# Minibinder variants against a Maribacter STAS/SEC14 domain-containing protein

The target is a STAS/SEC14 domain-containing protein from Maribacter.

Target sequence: MDIKFKRDQDFLYVDVVGSFDLDSFITLLRRIGSEDNDMIIIDATDLQGTDISYDIRYELVVAAKEYLNEETKYAVVWPPKDINNFIISNLNRFGVTIQIFPKLAKAKKWLLSLS

Starting binder sequence: NNKEENMGMPVPELIALGYRIMRRVSPFTIEMLHFLNEVEAKAVIKHLLKKNGLSASEEKLKKVVDTMYKAVKRGEL

Backbone model:
């Protein structure tokens, strides 16, 4: 799993490519949770193996709750065929501002609407 | 070896082990299990049991998972 960071005036962009790996993704969550950015986009559009099981989704919820900053707004771009709301619903319930989208443009529009 | 011992264990003993495992699960996870639908909650419970060393046939595991799910919903955990 390969990760690239890029910034503009509004967002921290995190491009995630290659194949999904739980330990690598947890490390990413720890890294972005320590970032001093108001709005972060996790773009997994080109990530493979994104049909992850409920046990993996549970571990991601636990990690994100531990590491993500409750004052930061997160948008996740995910392959549309593999989107479900398990992670998002649980994190929103526990105070993390996060949403999932099939396209980068929708993610940007949503984040800007929160400002 | 531990896998073979657990898989041969009768359901009442597996249920006792399940309670011991689930009582050590974080309050955050217990709260989350209350809000999940039955399919989601049972999948997470099954994962937690396996992660913490409960190994059984799928038939026996289903019975333990069903029992833990009822215990969560009843506030017994």
């Amino acid at each position: 799993m390969d990760i690239k960071f890029k910034r503009d005036q509004d967002f921290l962009y995190v491009d995630v490519v290659g194949s999904f790996d739980l330990d690598s993704f947890i490390t990413l969550l720890r890294r972005i949770g320590s970032e001093d950015n108001d709005m972060i986009i996790i773009d997994a559009t080109d990530l493979q193996g994104t049909d992850i099981s409920y046990d993996i989704r549970y571990e991601l919820v636990v990690a994100a709750k531990e590491y993500l900053n409750e004052e930061t707004k997160y948008a996740v771009v995910w392959p549309p065929k593999d989107i479900n709301n398990f992670i998002i619903s649980n994190l929103n319930r526990f105070g993390v501002t996060i949403q999932i989208f099939p396209k980068l443009a929708k993610a940007k529009k949503w984040l800007l609407s929160l400002s | 070896n531990n896998k073979e011992e657990n898989m041969g264990m009768p359901v009442p003993e597996l249920i006792a082990l399940g309670y011991r495992i689930m009582r050590r699960v974080s309050p955050f996870t217990i709260e989350m299990l209350h809000f999940l639908n039955e399919v989601e909650a049972k999948a997470v419970i099954k994962h937690l049991l396996k992660k913490n060393g409960l190994s059984a046939s799928e038939e026996k595991l289903k019975k333990v998972v069903d029992t833990m799910y009822k215990a969560v919903k009843r506030g017994e955990l």

All structures and outcomes are computed rather than measured, with each effect judged by comparing predicted interfaces.

## Round 1: Thr29→Arg + Leu36→Tyr

Thr29→Arg + Leu36→Tyr is predicted to be severely damaging relative to the starting design, which remains the reference. Binder Thr29, in helix 2, packs against and hydrogen-bonds to target Tyr58, while the binder's loop residue Leu36 rests on target Phe86. The variant cannot be placed reliably on the target. Either larger side chain may crowd its aromatic partner, but their effects cannot be separated.

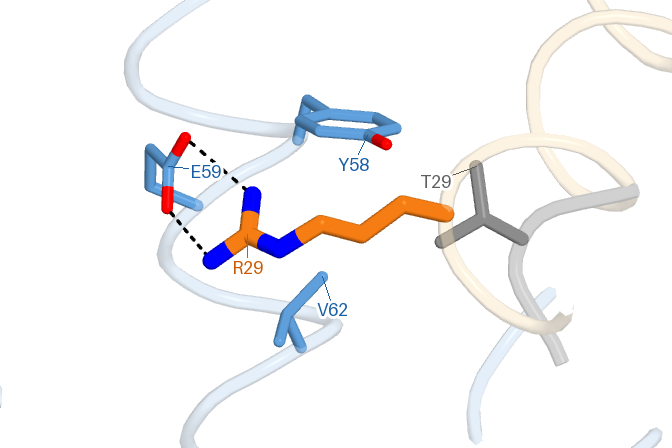
Thr29→Arg, with the old side chain in gray, the new one in orange, and target Tyr58, Glu59 and Val62 in blue. The close-ups each come from a single predicted structure, whose polar contacts are dashed; the description keeps to bonds found in a majority of the models.

## Round 2: Phe35→His

With Phe35→His, predicted affinity rises. Phenylalanine at this helix 2 position lies against target Arg93. Histidine keeps that packing and adds a hydrogen bond to the arginine, suggesting that a compact ring with an acceptor nitrogen suits this polar partner better than a hydrocarbon ring. The variant becomes the reference.

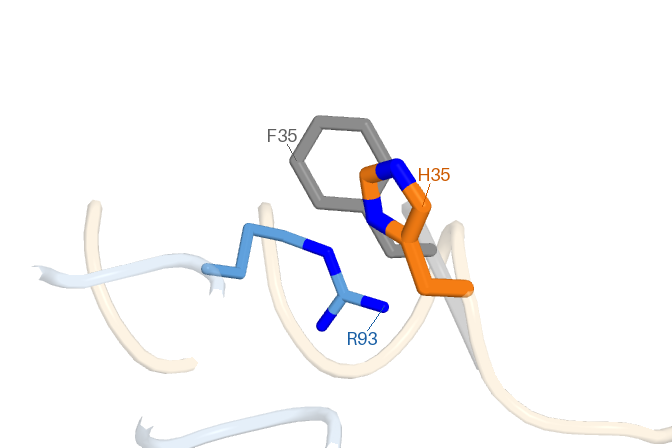
Phe35→His beside target Arg93.

## Round 3: Phe28→Ile

Phe28→Ile is predicted to be harmful and is not kept. From helix 2, binder Phe28 reaches target Val61, Val62, Lys65 and Phe94. The smaller isoleucine retains only Lys65 and Phe94. Binder Met32 gains a contact with target Phe94, but in this background that apparently does not make up for losing the valines.

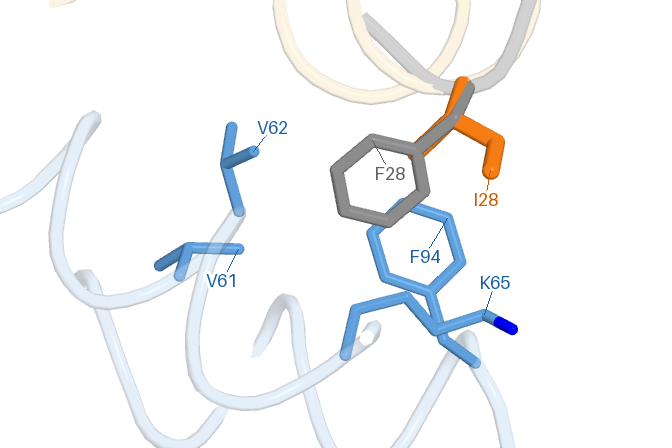
Phe28→Ile among target Val61, Val62, Lys65 and Phe94.

## Round 4: Ile30→Met + Glu31→Asp

The pair Ile30→Met + Glu31→Asp is predicted to be advantageous. Both sit in helix 2, where position 30 makes no consistent target contact with either side chain. Binder Asp31 packs against target Phe94, as the glutamate does, and adds a salt bridge to target Arg93. The shorter acid may position its charge better, although this round does not isolate it. Both mutations are carried forward.

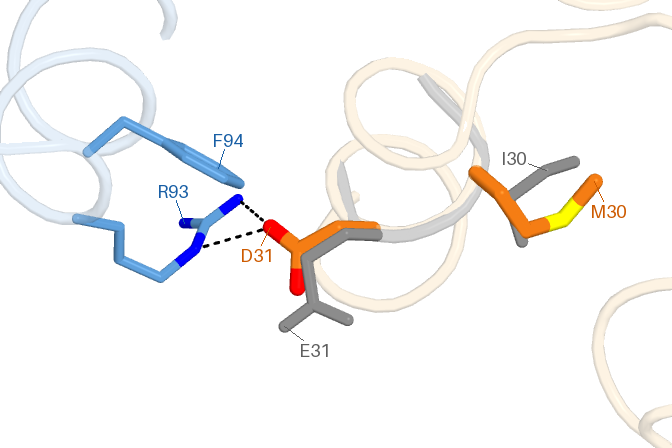
Ile30→Met + Glu31→Asp, with target Arg93 and Phe94.

## Round 5: Glu5→Leu + Arg74→Ser

Glu5→Leu + Arg74→Ser leaves predicted affinity essentially unchanged. Binder position 5 is in a loop and position 74 in helix 4. Neither engages the target steadily before or after mutation, which probably explains why removing their charges matters so little. The reference stays as it is.

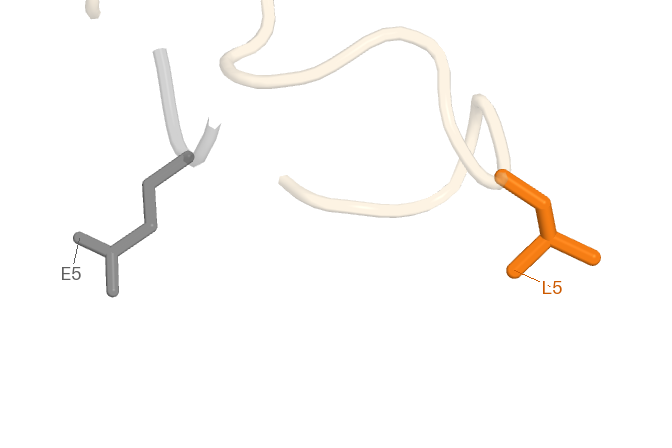
Glu5→Leu, with the old binder laid onto the new pose and no target residue near enough to draw.

## Round 6: Arg20→Glu + Asp31→Glu

Arg20→Glu + Asp31→Glu is predicted to be tolerated, with no clear gain, and is not adopted. Binder position 20, in helix 1, has no stable target contact with either charge. Glu31 still touches target Phe94 but lacks the salt bridge to target Arg93. That bridge may be worth less than round 4 suggests, or the charge reversal at position 20 may offset its loss.

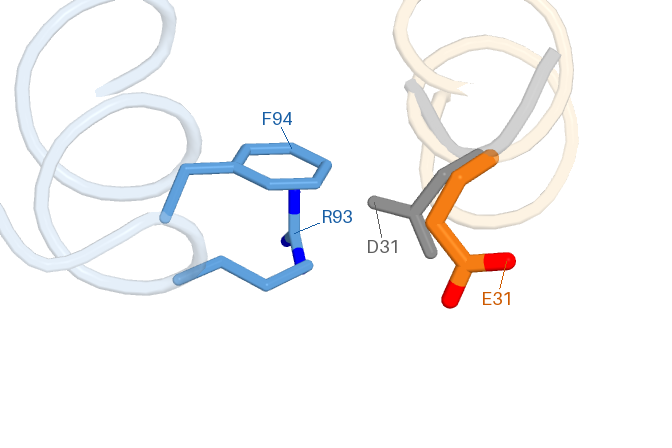
Asp31→Glu next to target Arg93 and Phe94.

## Round 7: Thr29→Ile

Thr29→Ile lowers predicted affinity. Both side chains are beta-branched and both pack against target Tyr58, but isoleucine has no hydroxyl and loses the hydrogen bond. The tyrosine appears to favor a polar partner here over extra hydrophobic bulk. The reference keeps Thr29.

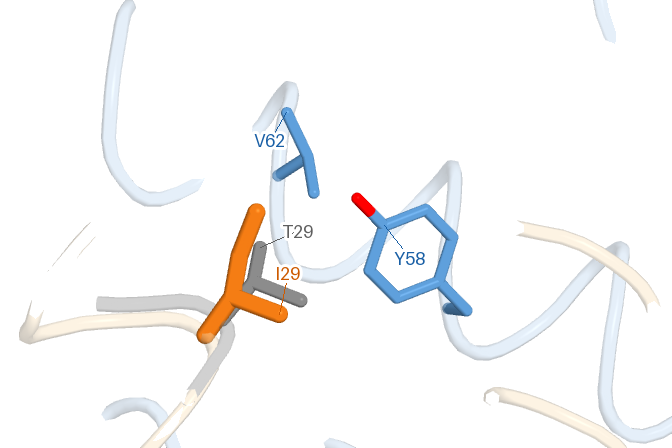
Thr29→Ile near target Tyr58 and Val62.

## Round 8: His35→Phe

The reversion His35→Phe is predicted to be damaging. In the current reference, binder His35 packs against target Arg93 without a steady hydrogen bond. Phenylalanine packs there too, but binder Asp31 loses its salt bridge to that arginine. Histidine may help hold the arginine where the aspartate can reach it, and it is retained.

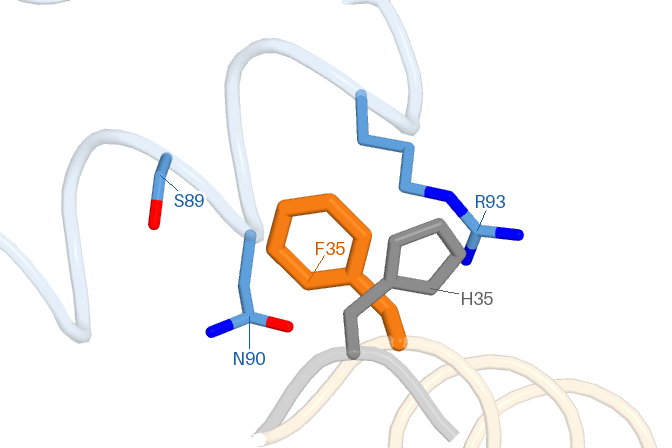
His35→Phe with target Ser89, Asn90 and Arg93.

## Round 9: Asp31→Leu + Glu40→Val

With Asp31→Leu + Glu40→Val, predicted affinity falls sharply. In the reference, binder Asp31 pairs with target Arg93 and touches Phe94, while binder Glu40, in helix 3, lies against target Tyr54 and Phe86. Replacing both acids with branched hydrophobic residues leaves no trustworthy model of the complex. Lost charge or altered shape at either site could be responsible, and neither mutation is kept.

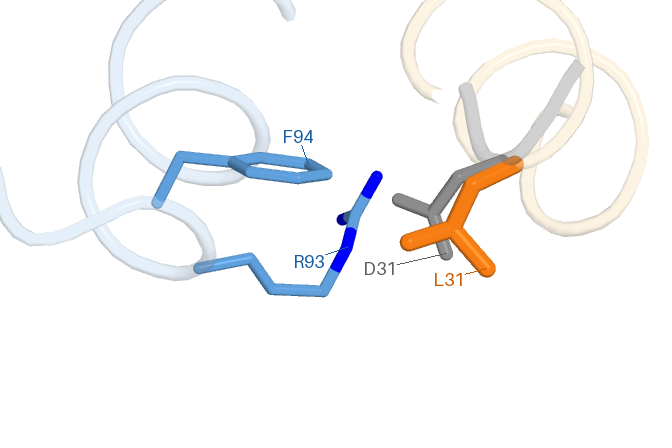
Asp31→Leu near target Arg93 and Phe94, with the variant laid onto the earlier design's pose.

## Round 10: Phe28→Ile

Tried again on the current reference, Phe28→Ile is predicted to be helpful. As in round 3, isoleucine gives up target Val61 and Val62 and keeps Lys65 and Phe94, while binder Met32 gains target Phe94.

These contact changes do not explain the opposite outcome. The binder now carries Met30 and Asp31, so one possibility is that these neighbors let helix 2 settle better around a smaller side chain. A mutation's effect can depend on its background. This variant becomes the reference.

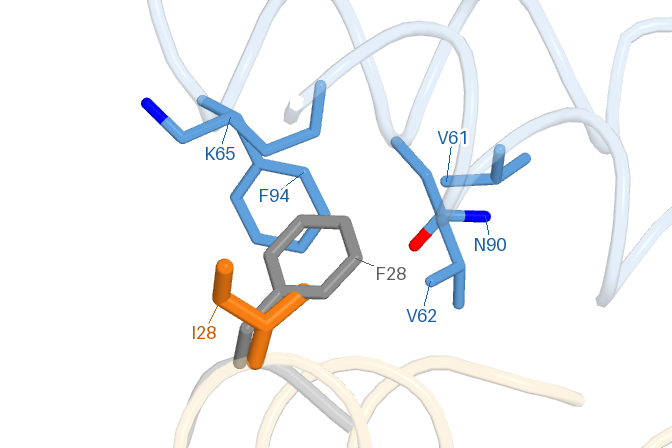
Phe28→Ile with target Val61, Val62, Lys65, Asn90 and Phe94.

## Round 11: Ala43→Gln

Ala43→Gln is predicted to be very harmful and is dropped. Binder Ala43, in helix 3, sets its methyl group against target Tyr54. Glutamine also touches the tyrosine, but binder Met32 loses a contact that it makes with target Phe86 in the reference. The longer side chain may wedge apart closely fitting surfaces.

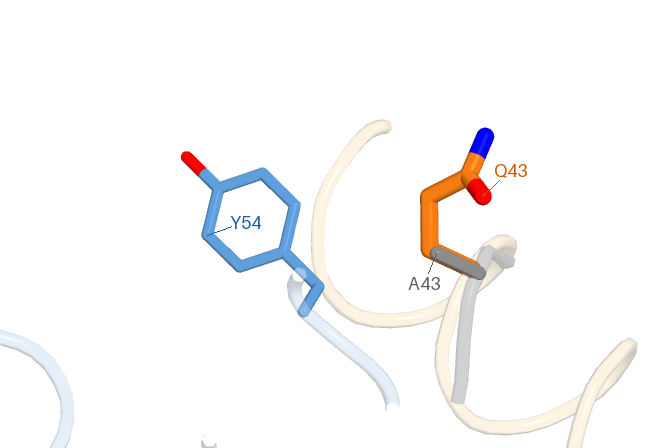
Ala43→Gln against target Tyr54.

## Round 12: Glu40→Gln

Glu40→Gln brings a large fall in predicted affinity. The amide is nearly the same size as the acid and packs against the same target residues, Tyr54 and Phe86, so the contacts offer no explanation. The negative charge may matter even without a salt bridge. Glu40 stays in the reference.

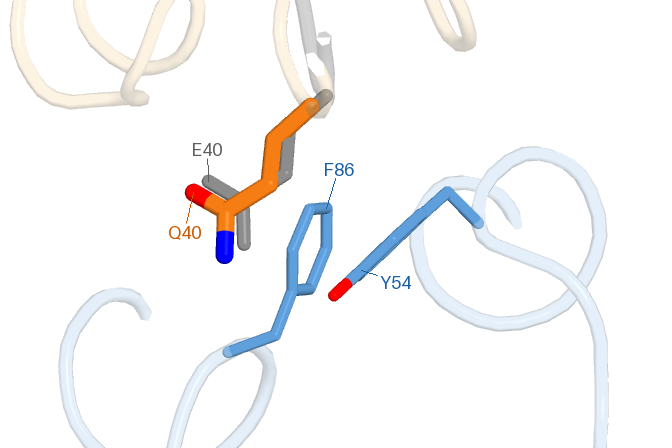
Glu40→Gln beside target Tyr54 and Phe86.

## Round 13: His47→Arg

His47→Arg is predicted to be strongly damaging. Binder His47, in helix 3, contacts target Asp55, Tyr58 and Glu59 and hydrogen-bonds to Glu59. Arginine forms salt bridges with both acids but leaves Tyr58, and binder Ala43 comes away from target Tyr54. The new charge pairs seem a poor trade for close packing against the tyrosines, and the reference is unchanged.

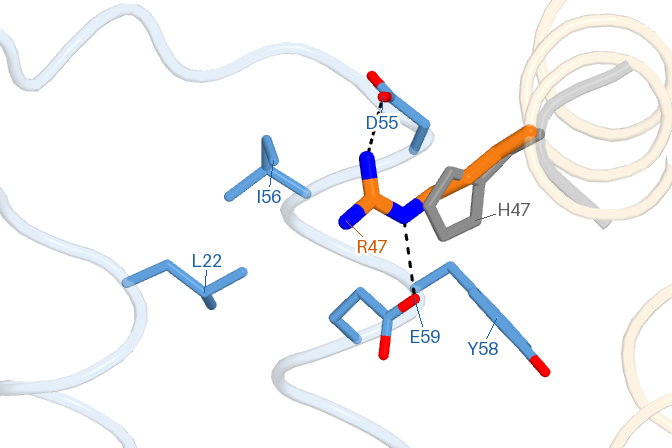
His47→Arg with target Leu22, Asp55, Ile56, Tyr58 and Glu59.

## Round 14: His35→Glu

After His35→Glu, predicted affinity falls steeply. Glutamate lies against target Arg93 but forms no salt bridge, despite the complementary charge. A flexible acid probably replaces the flat ring poorly, and it also puts a second negative charge one helical turn from binder Asp31. The mutation is set aside.

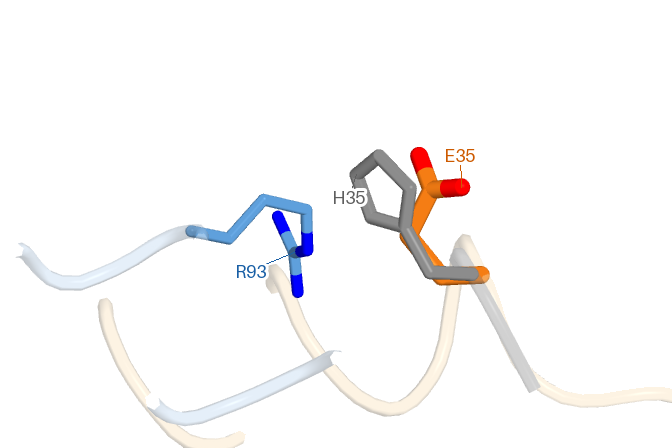
His35→Glu next to target Arg93.

## Round 15: Ile28→Val + His47→Trp

The combination Ile28→Val + His47→Trp is predicted to be highly damaging and is not carried forward. Valine shortens the side chain that meets target Lys65 and Phe94, while tryptophan enlarges the one that meets target Asp55, Tyr58 and Glu59. No dependable binding arrangement emerges, so this round cannot assign the loss to either mutation.

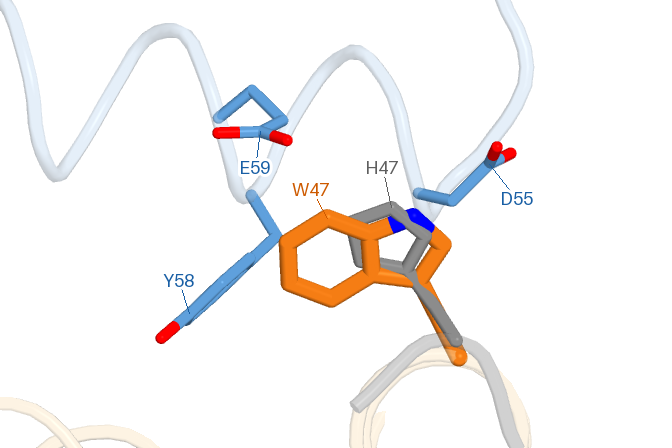
His47→Trp near target Asp55, Tyr58 and Glu59.

## Round 16: Ile28→Met

Ile28→Met is predicted to be harmless, on a par with the reference. Methionine preserves packing against target Lys65 and Phe94 and also reaches Val62. The added contact brings no evident benefit, perhaps because ordering a flexible side chain has a cost. The reference keeps Ile28.

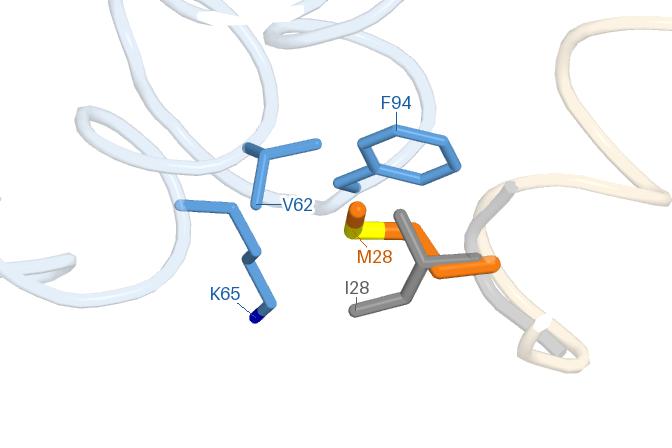
Ile28→Met among target Val62, Lys65 and Phe94.

## Round 17: His35→Trp

With His35→Trp, predicted affinity falls far below that of the reference. The indole still lies against target Arg93, but binder Asp31 loses target Phe94 and binder Met32 loses target Phe86. The bulkier ring may lift this stretch of helix 2 off the target. His35 is retained.

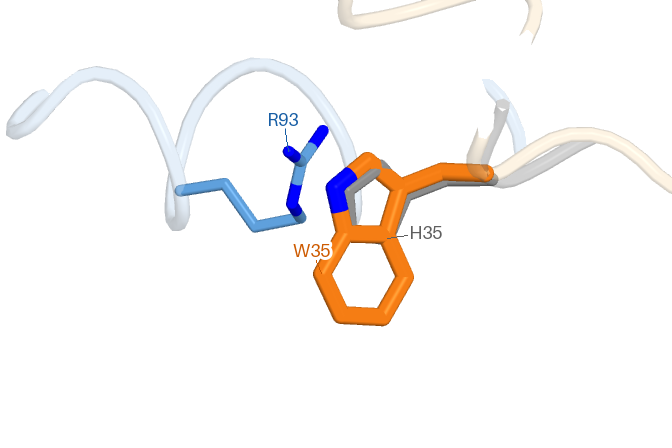
His35→Trp against target Arg93.

## Round 18: His35→Asp

His35→Asp is predicted to be severely harmful. The new aspartate packs against target Arg93 and forms a salt bridge with it, but binder Asp31 loses both its own bridge and its contact with target Phe94. The two acids appear to compete for one arginine, so the new interaction displaces existing ones. The reference stands.

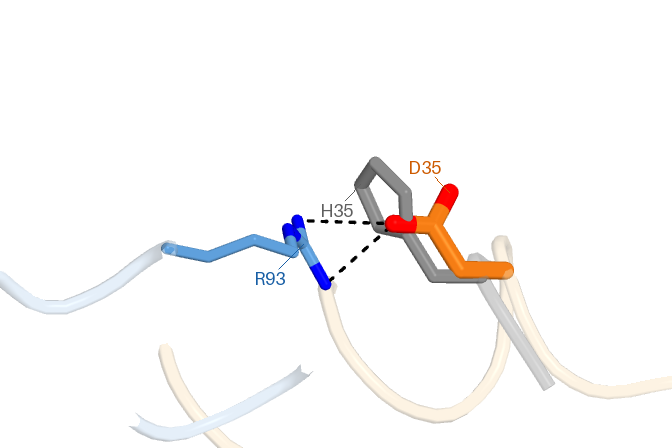
His35→Asp beside target Arg93.

## Round 19: His47→Trp

On its own, His47→Trp is predicted to be very damaging and is not kept. As in round 15, the binder's placement becomes uncertain, so tryptophan is enough to cause this without Val28. The indole is probably too large for the space that histidine occupies between target Asp55, Tyr58 and Glu59.

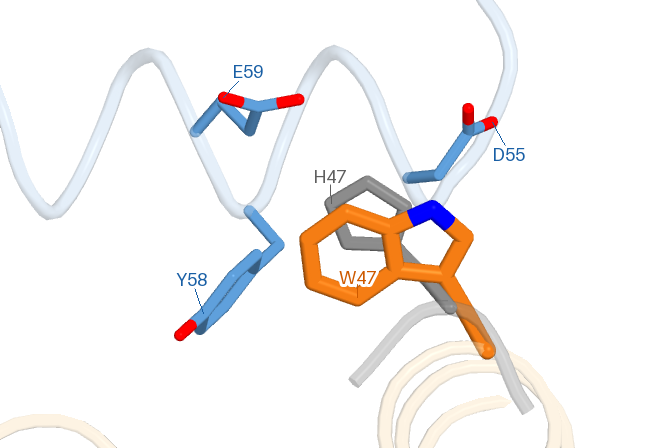
His47→Trp with target Asp55, Tyr58 and Glu59.

## Final design

The best design is the reference from round 10, carrying Phe28→Ile + Ile30→Met + Glu31→Asp + Phe35→His. Its predicted affinity is far above that of the starting design, and its interface is modelled with confidence.

Final binder sequence: NNKEENMGMPVPELIALGYRIMRRVSPITMDMLHHLNEVEAKAVIKHLLKKNGLSASEEKLKKVVDTMYKAVKRGEL

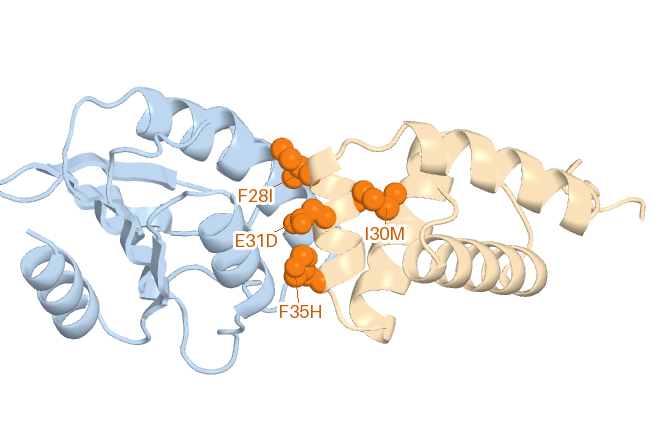
The final complex, with the target in pale blue, the binder in pale orange, and side chains that differ from the start as orange spheres.

## What this target wants from a binder

The predictions favor a close fit of binder helices 2 and 3 against a helical target surface built around Tyr54, Tyr58, Phe86 and Phe94, with polar partners for target Glu59 and Arg93.

On binder helix 2, position 35 favors histidine against target Arg93 over larger rings or acids. Position 29 favors threonine, which hydrogen-bonds to target Tyr58. Binder Asp31 pairs with target Arg93, although its individual benefit is unresolved. Position 28 suits isoleucine or methionine when the binder has Met30 and Asp31, whereas phenylalanine outranks isoleucine without them.

On binder helix 3, the predictions favor glutamate at 40, a small residue such as alanine at 43, and histidine at 47, where it combines packing against target Tyr58 with a hydrogen bond to target Glu59. Binder Met32, Leu36, Val44 and Leu48 supply hydrophobic packing, and binder Lys51 pairs with target Glu59, but none of these is varied alone.

The predictions argue against added bulk at binder positions 35, 43 and 47, removing the hydroxyl at 29 or the charge at 40, and gaining a salt bridge at the expense of neighboring contacts.